Side-chain replacements in a nanobody against a Betaproteobacteria thioesterase

Target, a thioesterase from Betaproteobacteria: MRKRSDIFTELEIKIPFFDVDSLHIVWHGNYIKYFEMARCQLLSLLNYDYNIMREKGYMWPVVGVEVKYIQPCLFDMDVVIRADLVEWESKLKVNYLVYDKKTGTRLTRGSTTQVAVSLETREMQFVTPESWQNAVKQYLEAKA

Starting nanobody, numbered sequentially rather than by an antibody scheme: EVQLVESGGGLVQAGGSLRLSCVASGIDISDDLMAWYRQPPGNERDWVATIKGTTTYYADSVKGRFTVSRDNAKNTLYLQMNSLEPEDTATYYCWDNDDDIWGQGTLVTVSS

Predicted complex (target, then binder):
């Protein structure tokens, strides 16, 4: 199921040779790497990257990953990874779509879920940090 | 609700031209990746052309003969088909990648 968000980014990559396995397709685990690359770009867009997360006293472990493979990516394909921030108040949830840049063919879907964990107390936060929610609000206000 | 409606298909002689239209309702397609596909009789659906923003891509079999374009004011996607050949005979479908929505198709028949 695809969910769109007003908070999204698209990252273009060309599939490198070393990501391809012995079946001449992208090894299934590399999609999680592609998701993270797009998520990093999304967080930079919000001015709240992993360095800022640490500065604010939180780590943000991934607690869930879903991947659904539709069609294989091949070496040297131009693909787009779209990342949509779909939840930010209780957790950081991002939905992903990998598609062929030229044809739009849907190749892989996925999602990641992260929660904030206090570096000081080691406790999971049921509500995301105020600094994070403010970063999201500032982005939405500047976009309006 | 959201739909894509193709029109402009019909019978045309080889070497002729035809312009297909795809009108979108319920969504704004101005920034979407939009594509044309075609399904020849008894065959699988093949990619024809894509537009995203001002960038366009074409299948090798139609490059130089077909032009995809978009009129944002009319929320409409176009396919201009020139120098038509009998091999271009197919049902042509409009597709919105962002919402994964297909039109009903419009039949193009190219006679020799």

All structures and binding effects here are computed, and none has been tested by experiment.

Round 1. Where D to A at position 100 is made, in CDR3, the binder's predicted affinity slips. D100 lies against target R106 and forms a salt bridge with it, while alanine keeps the packing without the charge. Binder W95 shifts from target G104 to R106, and binder N97 loses its hydrogen bond to the G104 backbone. The acid may help hold the whole loop in place. The starting design remains the current lead.

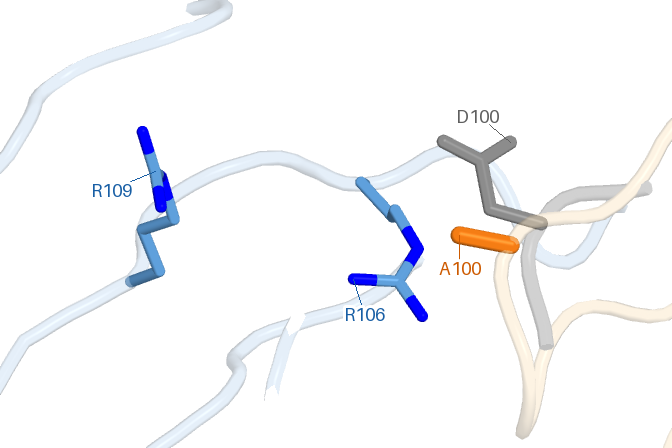
D to A at position 100 beside target R106 and R109, with the old side chain gray, the new one orange and target residues blue. The close-ups each come from a single predicted structure, whose polar contacts are dashed; the text follows the consensus of the predictions, so the two can differ.

Round 2. Looking at T to R at position 50, in CDR2, the predicted binding verdict is strongly unfavorable. T50 rests on target K102 and hydrogen-bonds to its backbone. The variant has no reliable pose, so the cause can only be inferred: arginine is probably too long for this close approach, and it brings positive charge toward a lysine-bearing loop. T50 stays.

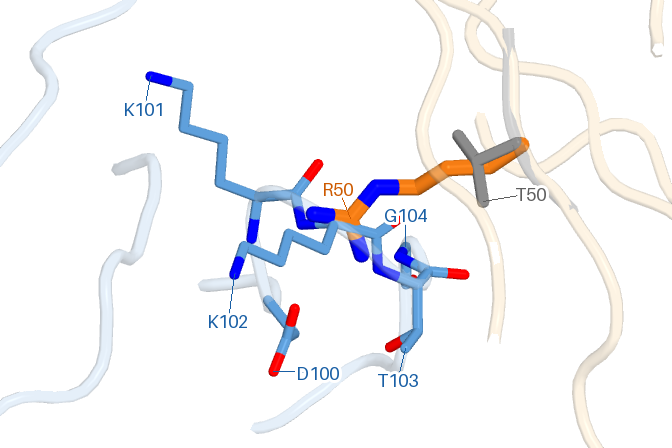
T to R at position 50, overlaid on the earlier pose, with target D100, K101, K102, T103 and G104.

Round 3. Introduced into the current lead, L to D at position 33 produces a large loss in predicted binding. This CDR1 leucine sits against target Y99 and G104, and with aspartate the model finds no dependable arrangement. An aromatic ring and a glycine suit a nonpolar neighbor, whereas a carboxylate would likely give up water there without gaining a countercharge. L33 is kept.

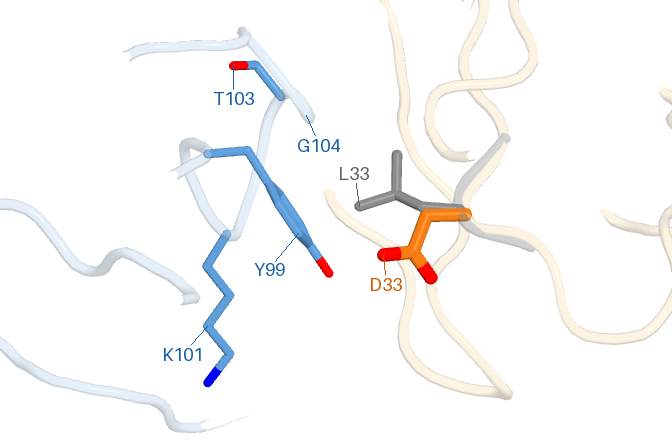
L to D at position 33, overlaid on the earlier pose, with target Y99, K101, T103 and G104.

Round 4. The calculations indicate that K to E at position 52, in CDR2, strongly disfavors complex formation. K52 makes a salt bridge with target E10. The variant cannot be placed with confidence, plausibly because reversing the charge turns that attraction into repulsion. The replacement is dropped.

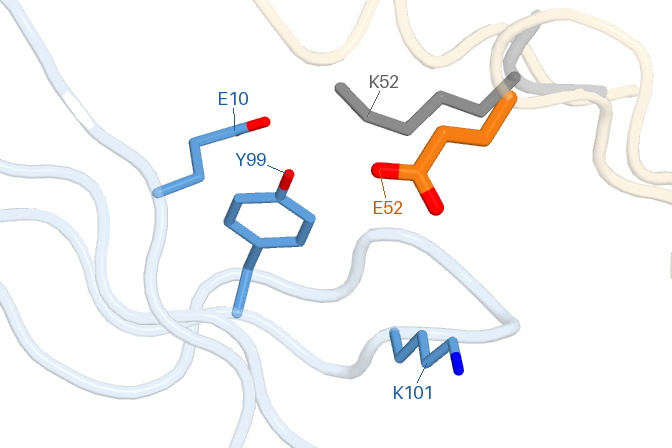
K to E at position 52, overlaid on the earlier pose, with target E10, Y99 and K101.

Round 5. With K to H at position 52, predicted affinity falls, and the pose is again uncertain. Histidine is shorter than lysine and mostly uncharged at neutral pH, so it is a poor substitute in a salt bridge with target E10. Its milder penalty compared with glutamate would fit losing an attraction without adding a repulsion. The current lead is unchanged.

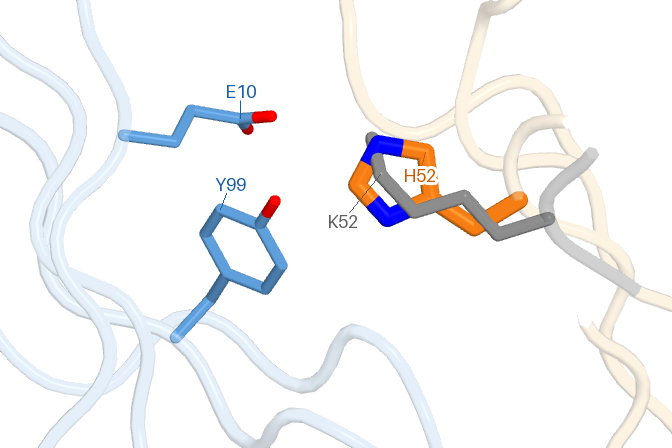
K to H at position 52, with target E10 and Y99.

Round 6. For Y to Q at position 57, in CDR2, the computed verdict is strongly unfavorable. Y57 lies along target K101 and K102, whose long hydrocarbon stems offer a surface for a ring. The glutamine variant settles into no trustworthy pose. Lost packing may contribute, though this result alone does not show that a ring is required. Y57 stays.

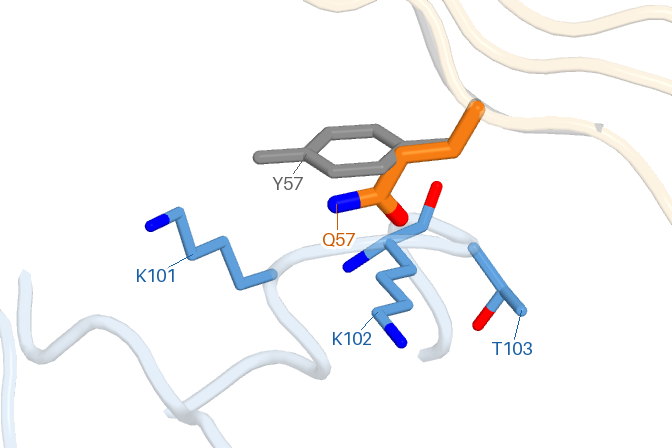
Y to Q at position 57, overlaid on the earlier pose, with target K101, K102 and T103.

Round 7. In the current lead, D to K at position 100 produces a large loss in modeled binding and leaves no well-defined pose. Lysine removes the salt bridge with target R106 and would put a like charge next to it. That it fares worse than alanine suggests an order of preference here of acidic, then neutral, then basic. D100 is retained.

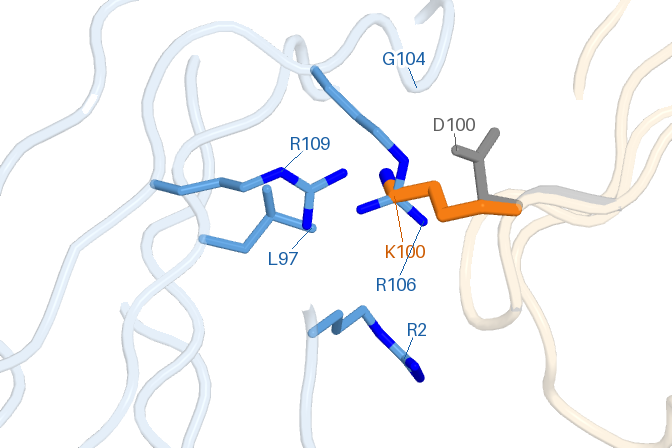
D to K at position 100, overlaid on the earlier pose, with target R2, L97, G104, R106 and R109.

Round 8. The calculations indicate that Y to E at position 57 weighs heavily against complex formation. An acid might seem a natural partner for target K101 and K102, yet the tyrosine's packing gives way to no convincing pose. Exposed lysine tips are mobile and well hydrated, so pairing with them may offer little. The replacement is set aside.

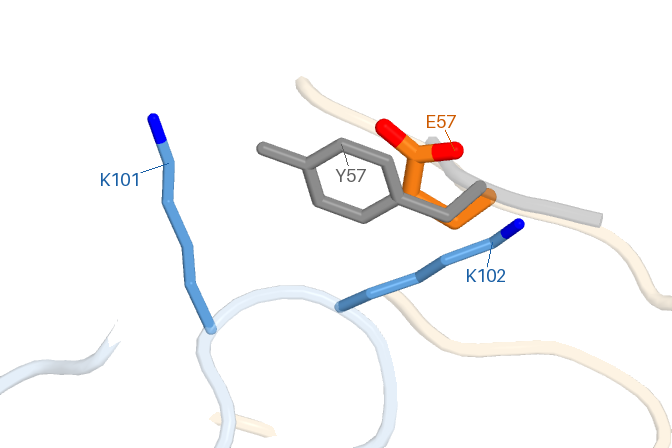
Y to E at position 57, with target K101 and K102.

Round 9. Where D to Y at position 32 is made, in CDR1, predicted affinity climbs. D32 has no persistent contact with the target, whereas tyrosine reaches R2 and R4 near the target's N-terminus. Binder I27 also meets target R2, binder K52 hydrogen-bonds to target Y99, and binder W95 touches target R106. Aromatic rings pair well with arginine's flat, charged group, which probably helps turn an idle position into useful contact surface. This variant becomes the current lead.

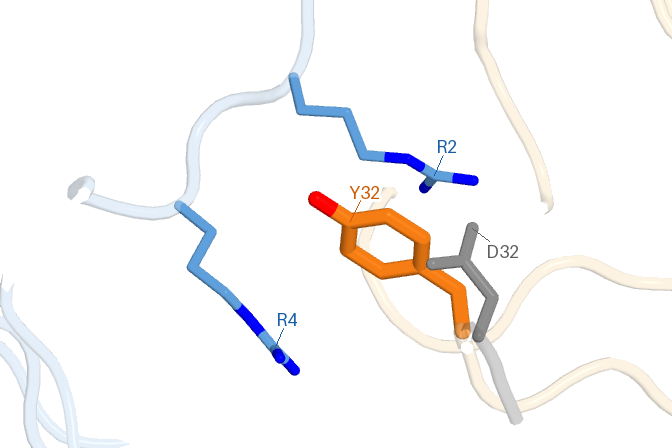
D to Y at position 32, with target R2 and R4.

Round 10. Looking at Y to I at position 57, the predicted verdict is strongly unfavorable. In the current lead, Y57 rests on target K102, but the isoleucine variant has no reliable placement. Hydrophobicity alone does not appear to be enough, and the branched shape may sit badly against the lysine. The lead keeps Y57.

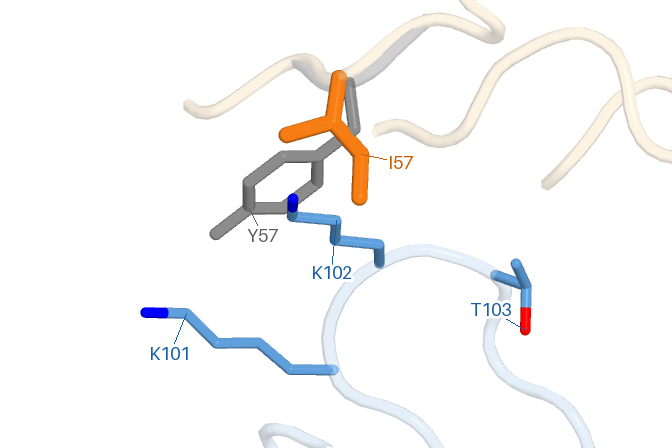
Y to I at position 57, overlaid on the earlier pose, with target K101, K102 and T103.

Round 11. Introduced into the current lead, K to R at position 52 produces a gain in predicted binding. Lysine pairs with target E10 and hydrogen-bonds to Y99, while arginine bridges both E10 and E12 and lies against Y99. Its broader charged group seems better suited to spanning these neighboring strand glutamates. Binder D31 now touches target F8 and forms a backbone hydrogen bond to R82. Binder I27 moves from target R2 to R4, and binder N97 loses contact with target Y99. R52 is carried forward with Y32.

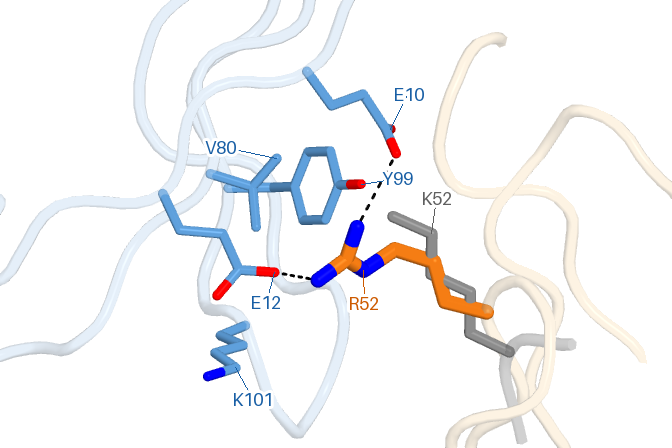
K to R at position 52, with target E10, E12, V80, Y99 and K101.

Round 12. The calculations indicate that Y to N at position 57 is roughly neutral toward complex formation. Asparagine keeps contact with target K102 but not K101, and binder Y37 loses its hydrogen bond to the target T103 backbone. Meanwhile binder Y32 hydrogen-bonds to target R4, and binder R52 touches target V80 and hydrogen-bonds to Y99. A ring is therefore not essential in this lead. The contacts do not explain why asparagine is tolerated when glutamine, glutamate and isoleucine are not, although those were tried in earlier leads that lacked R52. Y57 stays.

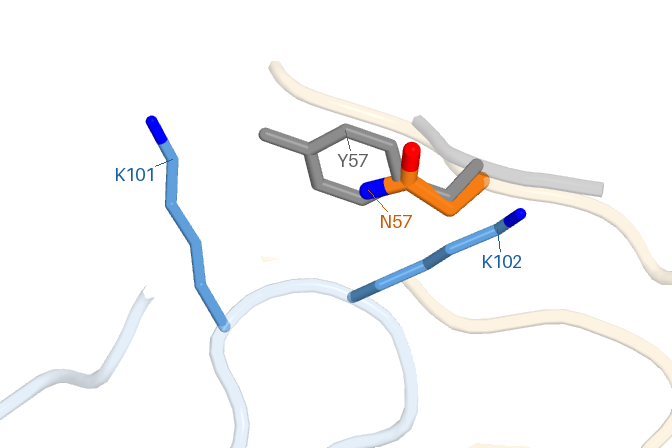
Y to N at position 57, with target K101 and K102.

Round 13. Where D to R at position 31 is made, in CDR1, predicted affinity is essentially preserved. Arginine keeps the packing on target F8 and the backbone hydrogen bond to R82, and it adds packing and a salt bridge with target D6. Binder I27 loses contact with target R4. That loss, or the cost of ordering a long flexible side chain, may cancel the new attraction. D31 remains.

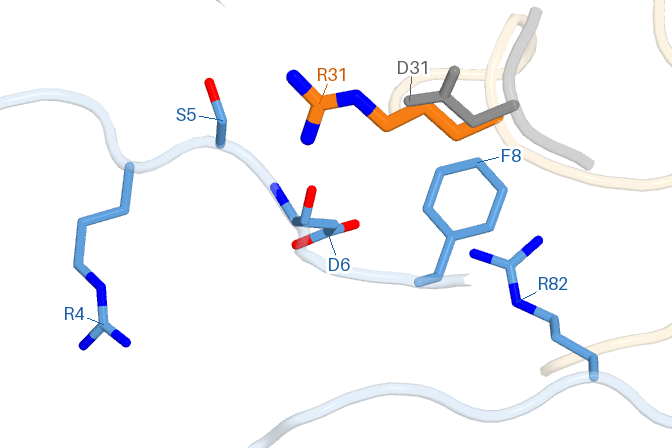
D to R at position 31, with target R4, S5, D6, F8 and R82.

Round 14. For W to Y at position 95, in CDR3, the computed verdict is neutral. Tryptophan covers target G104 and R106, which the smaller tyrosine only grazes. Binder D100 loses its salt bridge with R106, while binder W47 gains a hydrogen bond to the target K102 backbone. These changes may offset each other, so that salt bridge is not indispensable in every setting. W95 is kept.

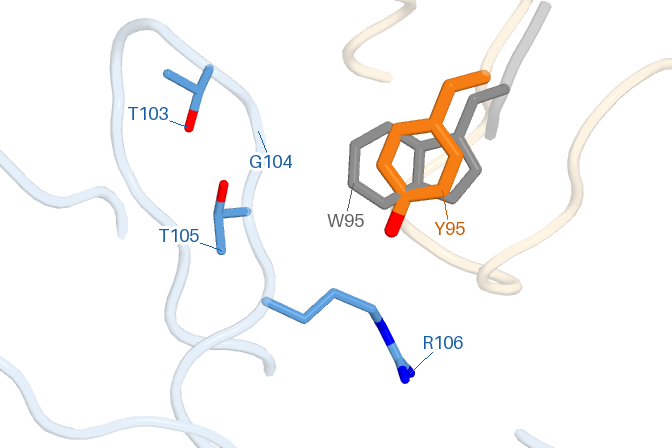
W to Y at position 95, with target T103, G104, T105 and R106.

Round 15. In the current lead, D to I at position 31 produces a loss in predicted binding. Isoleucine still touches target F8 and keeps the backbone hydrogen bond to R82, so the contacts do not account for the decline. Since aspartate and arginine perform alike, this position may prefer a polar side chain or tolerate branching near the backbone poorly. The replacement is dropped.

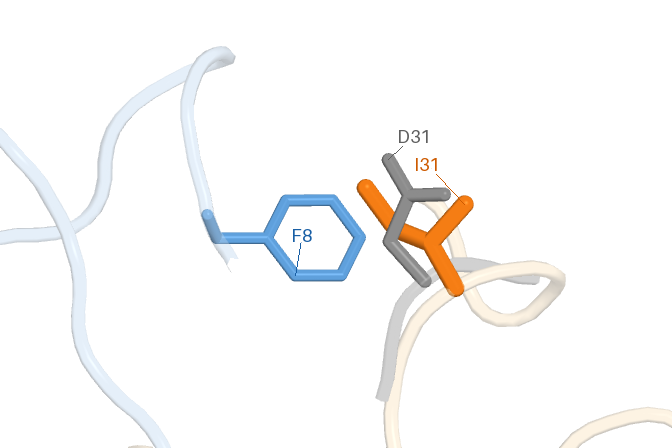
D to I at position 31, with target F8.

Round 16. The calculations indicate that D to Y at position 98, in CDR3, favors complex formation. D98 touches target R2 and forms salt bridges with R2 and R4, but it also sits near the like-charged target D84. Tyrosine trades those interactions for packing on target R4, R82 and D84 and a hydrogen bond to the K3 backbone. Binder Y32 also gains a hydrogen bond to target R4. Broader packing and relief of repulsion probably outweigh the lost salt bridges. This variant becomes the current lead.

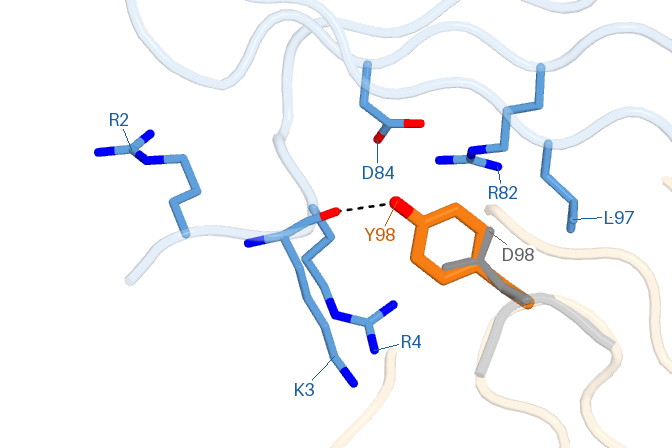
D to Y at position 98, with target R2, K3, R4, R82, D84 and L97.

The best design overall carries Y32, R52 and Y98. It is predicted to bind far better than the starting nanobody, with a confidently modeled interface.

Final sequence: EVQLVESGGGLVQAGGSLRLSCVASGIDISDYLMAWYRQPPGNERDWVATIRGTTTYYADSVKGRFTVSRDNAKNTLYLQMNSLEPEDTATYYCWDNYDDIWGQGTLVTVSS

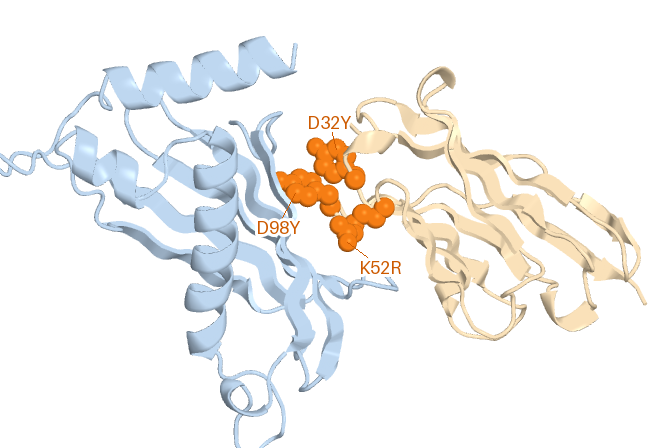
The final complex, with the target pale blue, the binder pale orange and the side chains that differ from the start as orange spheres.

The predictions favor a binder that fits closely around the target's K101 to R106 loop and the adjacent Y99. Binder L33 supplies nonpolar packing on Y99 and G104, the small polar T50 bonds to the K102 backbone, and an acid at position 100 faces R106. Position 95 accepts tryptophan or tyrosine. Position 57 works with tyrosine or, in the one lead tried, asparagine. Binder Y37, W47 and N97 also hold this loop, and binder D99 pairs with target R4, but none of these is varied.

On either side of the loop, the models favor arginine at binder position 52, opposite target E10 and E12, and tyrosines at positions 32 and 98, against target R4 and R82. That arginine-rich patch also contains D84, and it appears to reward aromatic packing more than simple charge matching. Position 31, beside target F8, takes aspartate or arginine about equally well.

The predictions argue against aspartate at binder position 33, arginine at 50, glutamate or histidine at 52, alanine or lysine at 100, isoleucine at 31, and glutamine, glutamate or isoleucine at 57.